Q: The target is a bacterial DUF86 domain-containing protein: MERIRQKIGRINEHLSIIRAIKDDCSRKFAVDPIYRGALLHYLYLLSDGCIVLAELVIKHKGLRLPQSYAESFDILGESKVLDEDFAYRFASIAGFRNFLAHDYEKIDQEVICGAIMNSLNDVDIFLQHIRKSMGLVG

The starting binder is a nanobody: ELQLVESGGGLVQAGGSLTVSCAASGRSIGHLLLGWSRQAPGKERELVAVIWMLDPTYYADTVKGRFTISRDNAKNTLYLQMNSLKPEDTAMYYCAALDFGGGYREYWGQGTQVTVSG

Structure prediction before any mutation:
């Protein structure tokens, strides 16, 4: 339980950092390699953090072991920790985390600044579902 | 392999409404970042709207408040509802999908023409 609380705190910290710098994205992403590197790294930490949190909850509840990062979210949906439709759709964050680890140089500025930055609320929803399922106060 | 086919384009008077659809086949669209782009003759392709995970995440400033992107995962179909159409919305509209899990692989449809007269 304490590791789950700590991971939730780290995810919120990474969200806060990303939100603090996201308004500069359209202006800086393509031309400022320090800004681009920092933003992409925090997005990696955020997405990886969501995967680790899912695995911690699976372990805490004694659920079956996942065979992939994306399956972790399917398991949480099957167990009703997450709504099944939400879990299925949120599992795409696993592919995004792998992309950031291996292929980040390919990302288009309009995708990252226009689309990805506006998906951060989905992480808040994920955390809310986890807190509710774990009996944690927000 | 994912294939995308747009439909629903046509001729519409200014101020009118139109919905374009993108039917996907070969695999599920549920984990993909999905979007619409458009290209008017002689102009560069413009990103119009994106939906990823749960909610629409992007609209171009030129279409905000008038266009709505949505998806139906059960029908494996992406939609763009276009209201209050203007002549400057005239373009070929392309459906696109991005697969982050596949190494940033892009998939594009062949497009559907929307022409706004008046």
């Amino acid at each position: 339980m304490e590791r789950i609380r700590q991971k939730i705190g780290r995810i919120n910290e990474h969200l806060s950092i990303i939100r603090a710098i996201k308004d500069d994205c359209s202006r800086k992403f393509a031309v400022d390699p320090i800004y681009r590197g920092a933003l992409l790294h925090y997005l990696y930490l955020l997405s990886d953090g969501c995967i680790v949190l899912a695995e911690l909850v699976i372990k805490h509840k004694g659920l079956r072991l996942p065979q992939s990062y994306a399956e972790s979210f399917d398991i949480l949906g099957e167990s009703k920790v997450l709504d099944e439709d939400f879990a299925y759709r949120f599992a795409s964050i696993a592919g995004f985390r792998n992309f950031l680890a291996h292929d980040y140089e390919k990302i288009d500025q309009e995708v990252i600044c226009g689309a990805i930055m506006n998906s951060l609320n989905d992480v808040d929803i994920f955390l809310q579902h986890i807190r509710k399922s774990m009996g944690l106060v927000g | 392999e994912l294939q995308l086919v747009e439909s629903g384009g046509g001729l519409v008077q200014a101020g009118g409404s139109l919905t374009v659809s993108c039917a996907a086949s070969g695999r599920s669209i549920g984990h993909l970042l999905l979007g619409w782009s458009r290209q008017a003759p002689g102009k560069e392709r413009e990103l119009v709207a994106v939906i990823w995970m749960l909610d629409p995440t992007y609209y171009a400033d030129t279409v905000k408040g008038r266009f709505t992107i949505s998806r139906d995962n059960a029908k494996n179909t992406l939609y763009l509802q276009m209201n209050s159409l203007k002549p400057e919305d005239t373009a070929m509209y392309y459906c696109a999908a991005l697969d982050f899990g596949g190494g940033y692989r892009e998939y594009w449809g062949q497009g559907t023409q929307v022409t706004v007269s008046g």

How does it sit on the target?

A: Every structure and binding outcome here is a computed prediction, with no experimental measurement behind it. Numbering runs sequentially along each chain, without an antibody scheme.

The nanobody covers a mostly helical surface. Its CDR1 meets target Tyr88, CDR2 spreads from target Phe86 and Arg89 across to Ala115 and Asp122, and CDR3 rests around target Phe96, Phe99 and Val111. Each variant is compared with the template, the best design so far, and its edits carry forward only if it improves on that template.

Q: What does p.Tyr104Phe do in CDR3?

A: Binder Tyr104 lies against target Phe99 and Lys106. Predicted affinity is about the same after the edit. Phenylalanine keeps both contacts and adds target Asp103, suggesting that the hydroxyl matters little in this template.

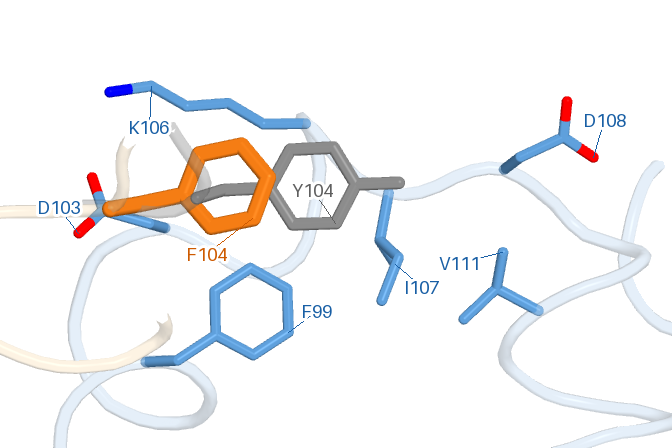
The p.Tyr104Phe edit near target Phe99, Asp103 and Lys106, with the old side chain gray, the new one orange and target residues blue. Here and below, any dashes link polar atoms that lie close in one sampled model; a bond that most other predictions lack is treated as absent in the text.

Q: And p.Gly101Asn, in the same loop?

A: Binder Gly101 only grazes target Gly95. The edit leaves predicted affinity essentially unchanged. Asparagine makes the same glancing contact, so its amide seems to find no partner.

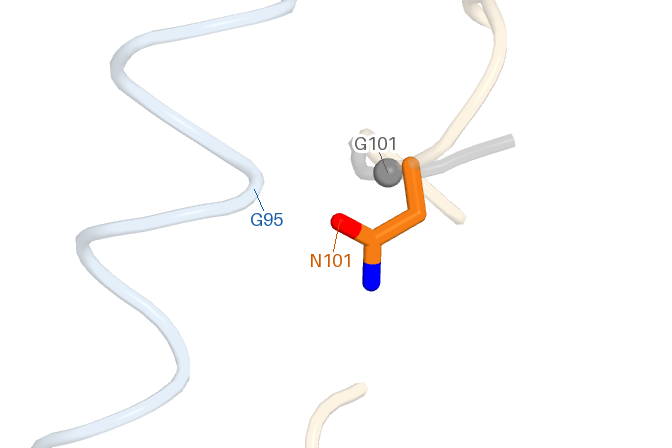
The p.Gly101Asn edit beside target Gly95.

Q: What about p.Tyr58Leu in CDR2?

A: Binder Tyr58 rests on target Gly114 and Ala115. Predicted affinity holds steady. Leucine just brushes target Gly114, while binder Trp52 gains contact with target Ser92. The ring's packing appears dispensable in this template.

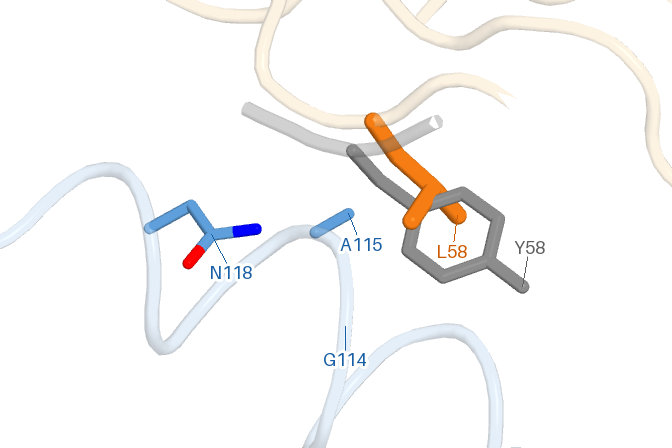
The p.Tyr58Leu edit with target Gly114, Ala115 and Asn118.

Q: How does the neighboring p.Thr57Trp fare?

A: Binder Thr57 fits against target Ala115, Asn118 and Ser119, and its backbone hydrogen-bonds to that asparagine. Predicted affinity decreases sharply. The variant cannot be placed reliably on the target, plausibly because a bulky indole overfills a space suited to threonine.

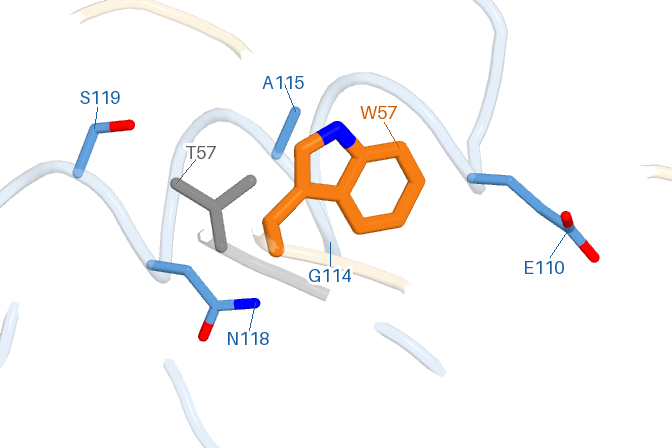
The p.Thr57Trp edit near target Ala115, Asn118 and Ser119.

Q: What happens with p.Leu54Ile?

A: Leu54, in binder CDR2, touches target Phe86, Arg89 and Asp122. There is no real change in predicted affinity. Isoleucine keeps those partners and adds a backbone hydrogen bond to target Arg89, while binder Met53 loses target Ile93. Either branched shape seems to fit.

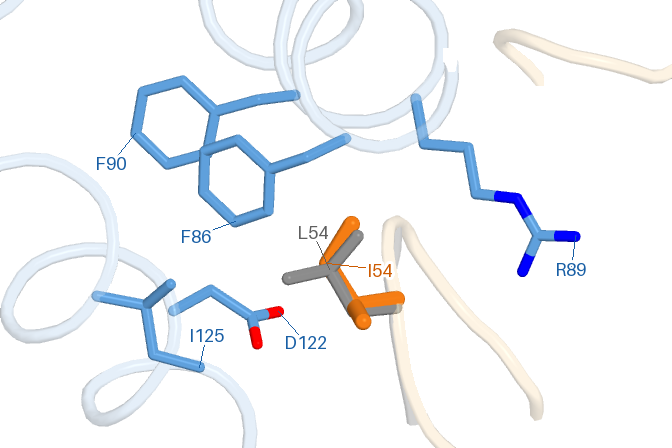
The p.Leu54Ile edit among target Phe86, Arg89 and Asp122.

Q: And p.Leu98Glu in CDR3?

A: Binder Leu98 sits against target Val111. This edit brings a large decrease in predicted affinity, and no dependable binding arrangement emerges. A likely reason is the cost of stripping water from a carboxylate beside a hydrophobic side chain.

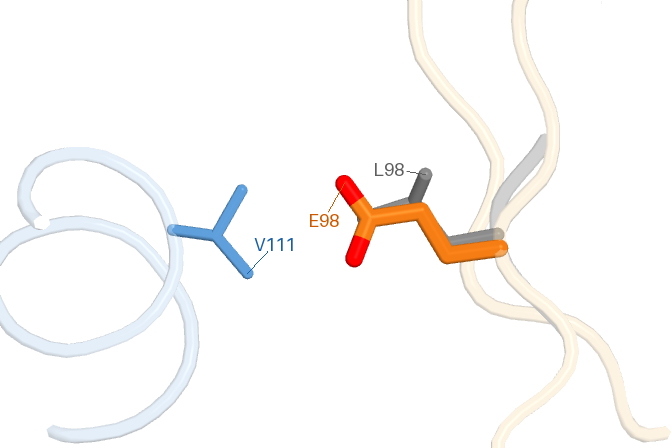
The p.Leu98Glu edit beside target Val111.

Q: What does p.Met53Leu do in CDR2?

A: Binder Met53 contacts target Phe90, Ile93 and Asp122. Predicted affinity stays level. The shorter leucine loses only target Ile93. Elsewhere, binder Tyr58 gains a hydrogen bond to target Glu110, and binder Phe100 trades target Ile116 for Ile107, so gains and losses may cancel.

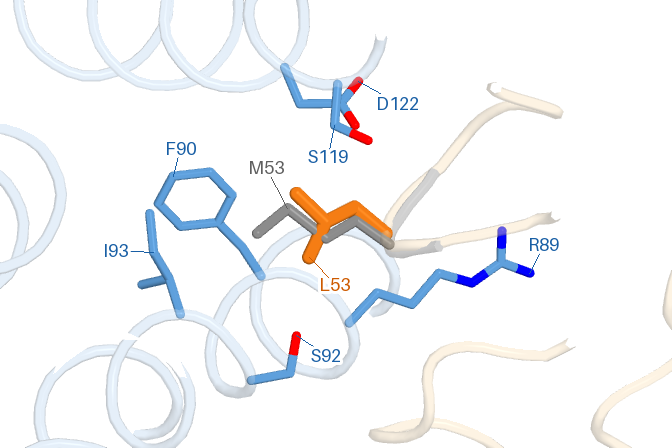
The p.Met53Leu edit with target Phe90, Ile93 and Asp122.

Q: How about p.His31Arg in CDR1?

A: Binder His31 leans on target Tyr88 and hydrogen-bonds to its backbone. Predicted affinity increases, and this variant becomes the template. Arginine preserves both interactions, touches target Ala91 and forms a salt bridge with target Asp74. Binder Trp52 also gains packing against target Ser92. Arginine's length and positive charge probably let it reach the acid without giving up the tyrosine.

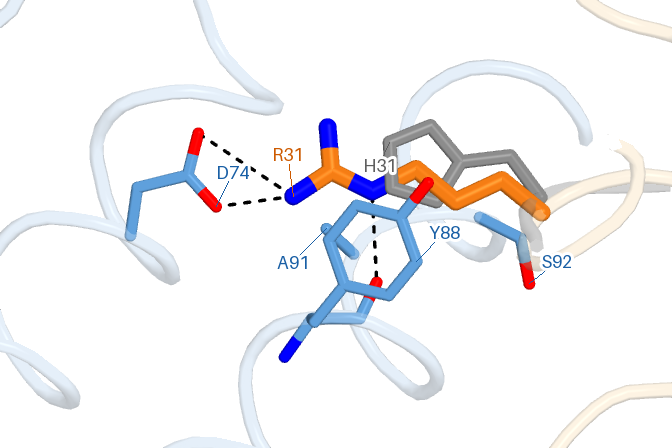
The p.His31Arg edit near target Asp74, Tyr88 and Ala91.

Q: What comes of p.Tyr104Met?

A: In this template, binder Tyr104 touches target Phe99, Lys106 and Ile107. With methionine, predicted affinity decreases. The same partners remain, although binder Tyr58 loses target Gly114, so the contacts explain little. Since phenylalanine is tolerated in the starting design, a rigid ring may suit this surface better than a flexible chain.

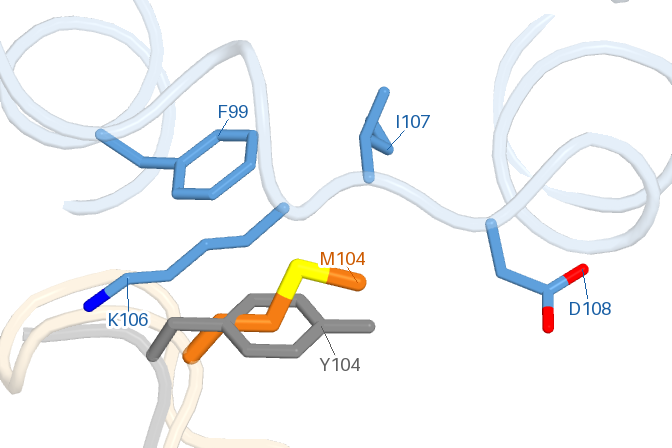
The p.Tyr104Met edit with target Phe99, Lys106 and Ile107.

Q: And p.Ser28Pro in CDR1?

A: Binder Ser28 hydrogen-bonds to target Tyr88. Predicted affinity hardly moves. Proline gives up the bond and only skims the tyrosine, which suggests that this bond contributes little.

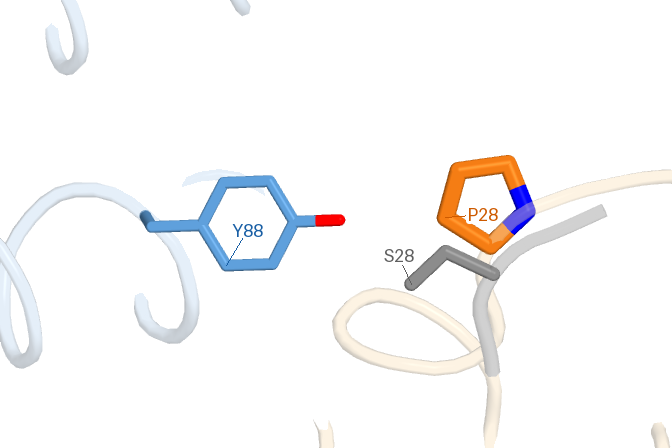
The p.Ser28Pro edit beside target Tyr88.

Q: What does p.Arg31Ile do?

A: Binder Arg31 pairs with target Asp74, bonds to the backbone of target Tyr88, and lies against that residue and Ala91. The edit decreases predicted affinity. Isoleucine retains only the packing with target Tyr88, supporting the idea that polar interactions give this position its value.

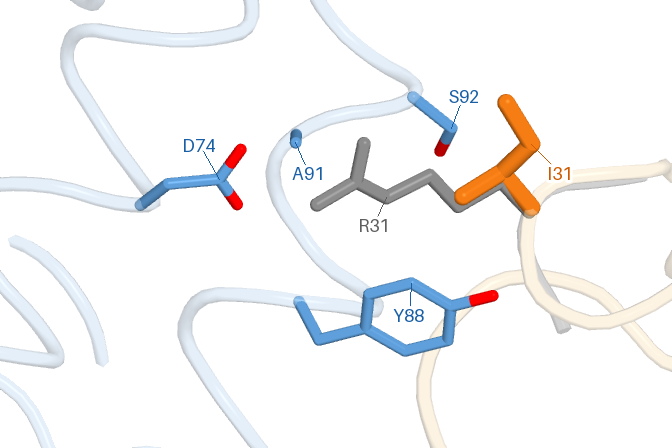
The p.Arg31Ile edit near target Asp74, Tyr88 and Ala91.

Q: How does p.Phe100Tyr fare in CDR3?

A: Binder Phe100 nestles among target Gly95, Phe96, Phe99 and Ile116. Predicted affinity decreases. Tyrosine loses target Ile116, and binder Trp52 loses a hydrogen bond to target Ser92, though binder Pro56 and Tyr58 gain contacts with target Asn118 and Glu110, respectively. The added hydroxyl probably fits poorly in this nonpolar patch.

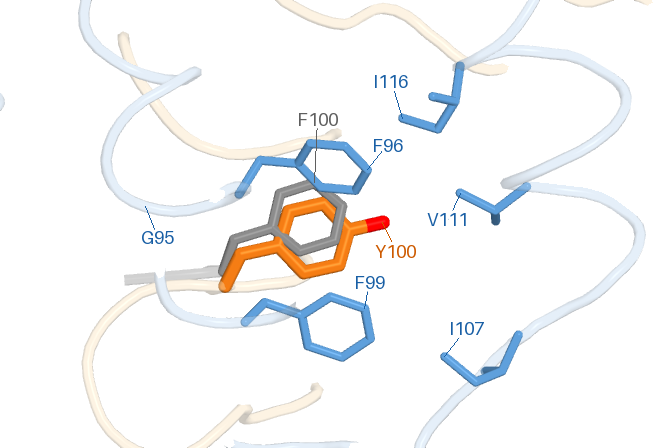
The p.Phe100Tyr edit among target Gly95, Phe96, Phe99 and Ile116.

Q: What about p.Leu54Arg?

A: Binder Leu54 still touches target Phe86, Arg89 and Asp122. Here predicted affinity increases, making this the template. Arginine leaves the first two, meets target Ile125 and forms a salt bridge with target Asp122, a plausible source of the gain. Binder Tyr58 and the backbone of binder Tyr104 also gain hydrogen bonds to target Glu110 and Asp103, respectively, while binder Trp52 and Phe100 shed some packing.

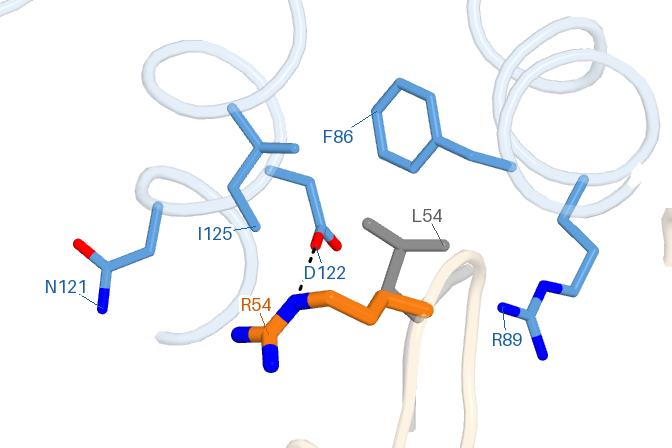
The p.Leu54Arg edit with target Phe86, Arg89, Asp122 and Ile125.

Q: And p.Arg54Leu together with p.Pro56Ala?

A: Binder Arg54 holds target Asp122 and Ile125, whereas binder Pro56, also in CDR2, has no consistent partner. The pair increases predicted affinity, and both edits carry forward. Leu54 contacts target Phe86, Arg89, Phe90 and Asp122, bonding to the aspartate through its backbone. Ala56 meets target Asn118 and Ser119, and several contacts shift elsewhere.

Only Ala56 separates this variant from the earlier p.His31Arg template, so alanine appears responsible for the advantage over that design. Removing proline's constraint may let the loop settle against the helix.

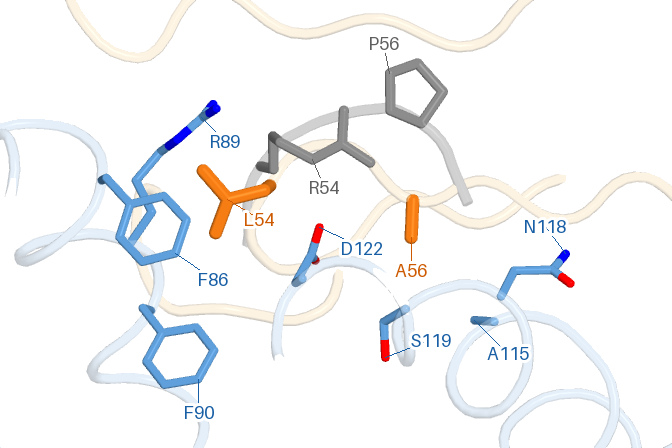
The p.Arg54Leu and p.Pro56Ala edits near target Phe86, Arg89, Asn118, Ser119 and Asp122.

Q: What happens with p.Trp52Asp in CDR2?

A: Binder Trp52 spans target Ser92, Phe96, Ile116 and Ser119. Predicted affinity increases, and the variant takes over as template. Aspartate gives up that packing, hydrogen-bonds to target Ser119 and sits near the like charge of target Asp122.

Elsewhere, binder Met53 trades packing with target Phe90 for a backbone bond to target Arg89, binder Tyr58 bonds to target Glu110, and binder Leu98 reaches target Ile107, while CDR1 loses some contacts. These changes do not clearly explain the gain, though a smaller residue may let the loops seat differently.

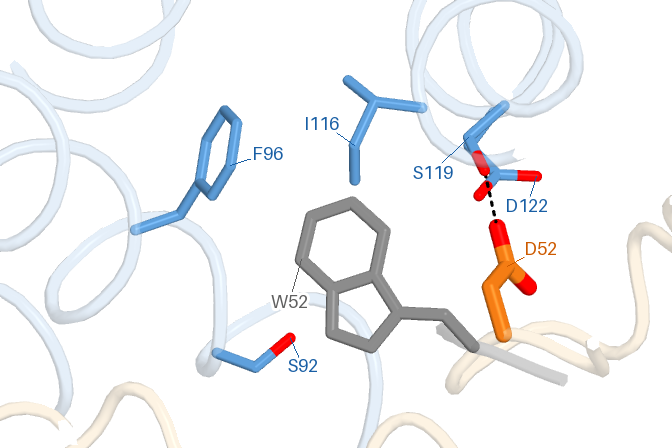
The p.Trp52Asp edit with target Ser92, Phe96, Ile116, Ser119 and Asp122.

Q: How about p.Phe100Thr?

A: Binder Phe100 now lies against target Gly95, Phe96, Phe99 and Ile107. Predicted affinity decreases steeply, and the variant's placement is too uncertain to assign contacts. Threonine is probably too small and polar to cover this patch.

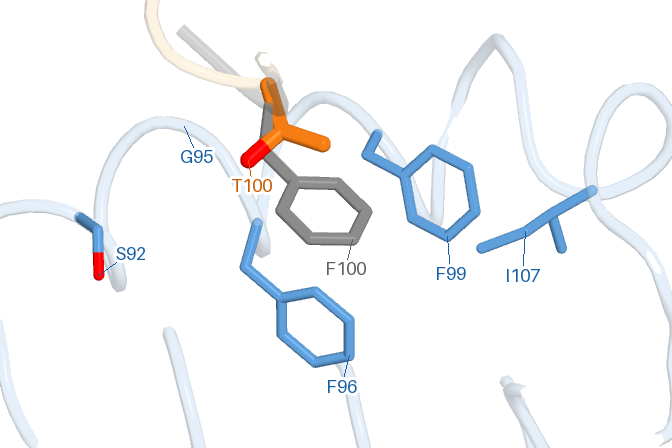
The p.Phe100Thr variant laid onto the template's pose, near target Gly95, Phe96, Phe99 and Ile107.

Q: What does p.Leu98Ile do?

A: Binder Leu98 touches target Ile107 and Val111. A decrease in predicted affinity follows. Isoleucine keeps only target Ile107, and binder Tyr104 loses its backbone bond to target Asp103. Branching closer to the backbone seems to spoil the fit, even with hydrophobicity preserved.

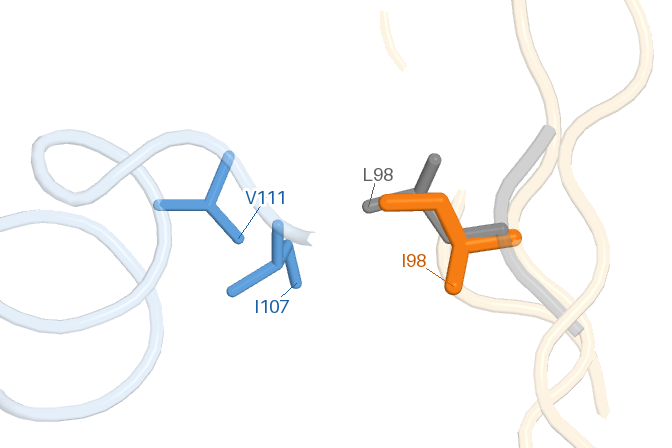
The p.Leu98Ile edit beside target Ile107 and Val111.

Q: And p.Tyr58Phe?

A: Binder Tyr58 now rests on target Glu110, Gly114 and Ala115 and hydrogen-bonds to the glutamate. Without the hydroxyl, predicted affinity decreases. Phenylalanine keeps target Gly114 and Ala115 but loses Glu110 entirely. The starting design lacks that bond, which may explain why leucine is tolerated there.

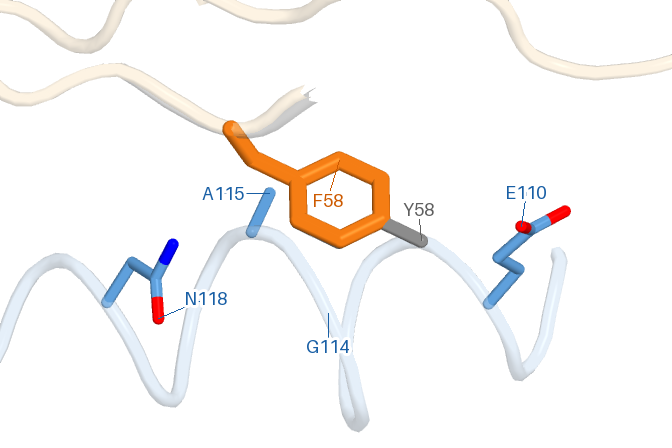
The p.Tyr58Phe edit with target Glu110, Gly114 and Ala115.

Q: Which design comes out best overall?

A: The one carrying p.His31Arg, p.Trp52Asp and p.Pro56Ala, whose predicted affinity is far above that of the start and whose interface is modelled with confidence.

Its sequence is: ELQLVESGGGLVQAGGSLTVSCAASGRSIGRLLLGWSRQAPGKERELVAVIDMLDATYYADTVKGRFTISRDNAKNTLYLQMNSLKPEDTAMYYCAALDFGGGYREYWGQGTQVTVSG

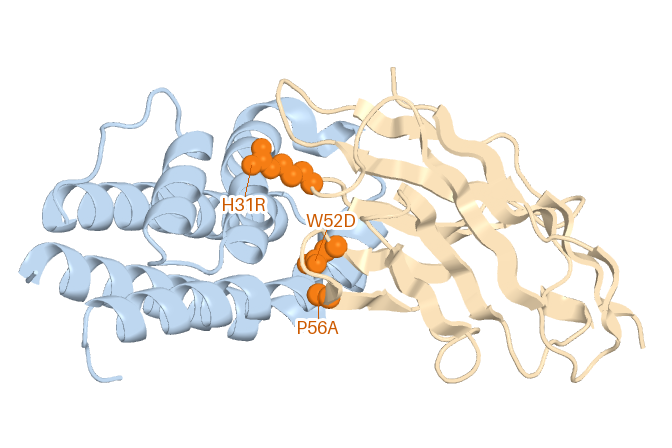
The whole final complex, with the target pale blue, the binder pale orange and the side chains that differ from the start as orange spheres.

Q: What does this target want from a binder?

A: In CDR3, the predictions favor closely fitted hydrophobic side chains: binder Phe100 against target Phe96 and Phe99, binder Leu98 against target Ile107 and Val111, and an aromatic ring at binder position 104. They also favor specific polar partners, with binder Arg31 reaching target Asp74 and binder Tyr58 bonding to target Glu110.

Along the helix bearing target Asn118 and Ser119, compact binder residues do best: Asp52, Ala56 and Thr57. Binder position 54 accepts leucine or isoleucine and, alongside Pro56, prefers arginine. Binder positions 28, 53 and 101 tolerate the edits tried.

The predictions argue against bulk at binder position 57, an acid or a beta-branched chain at 98, a hydroxyl or a small residue at 100, methionine at 104, and losing the polar interactions at 31 and 58.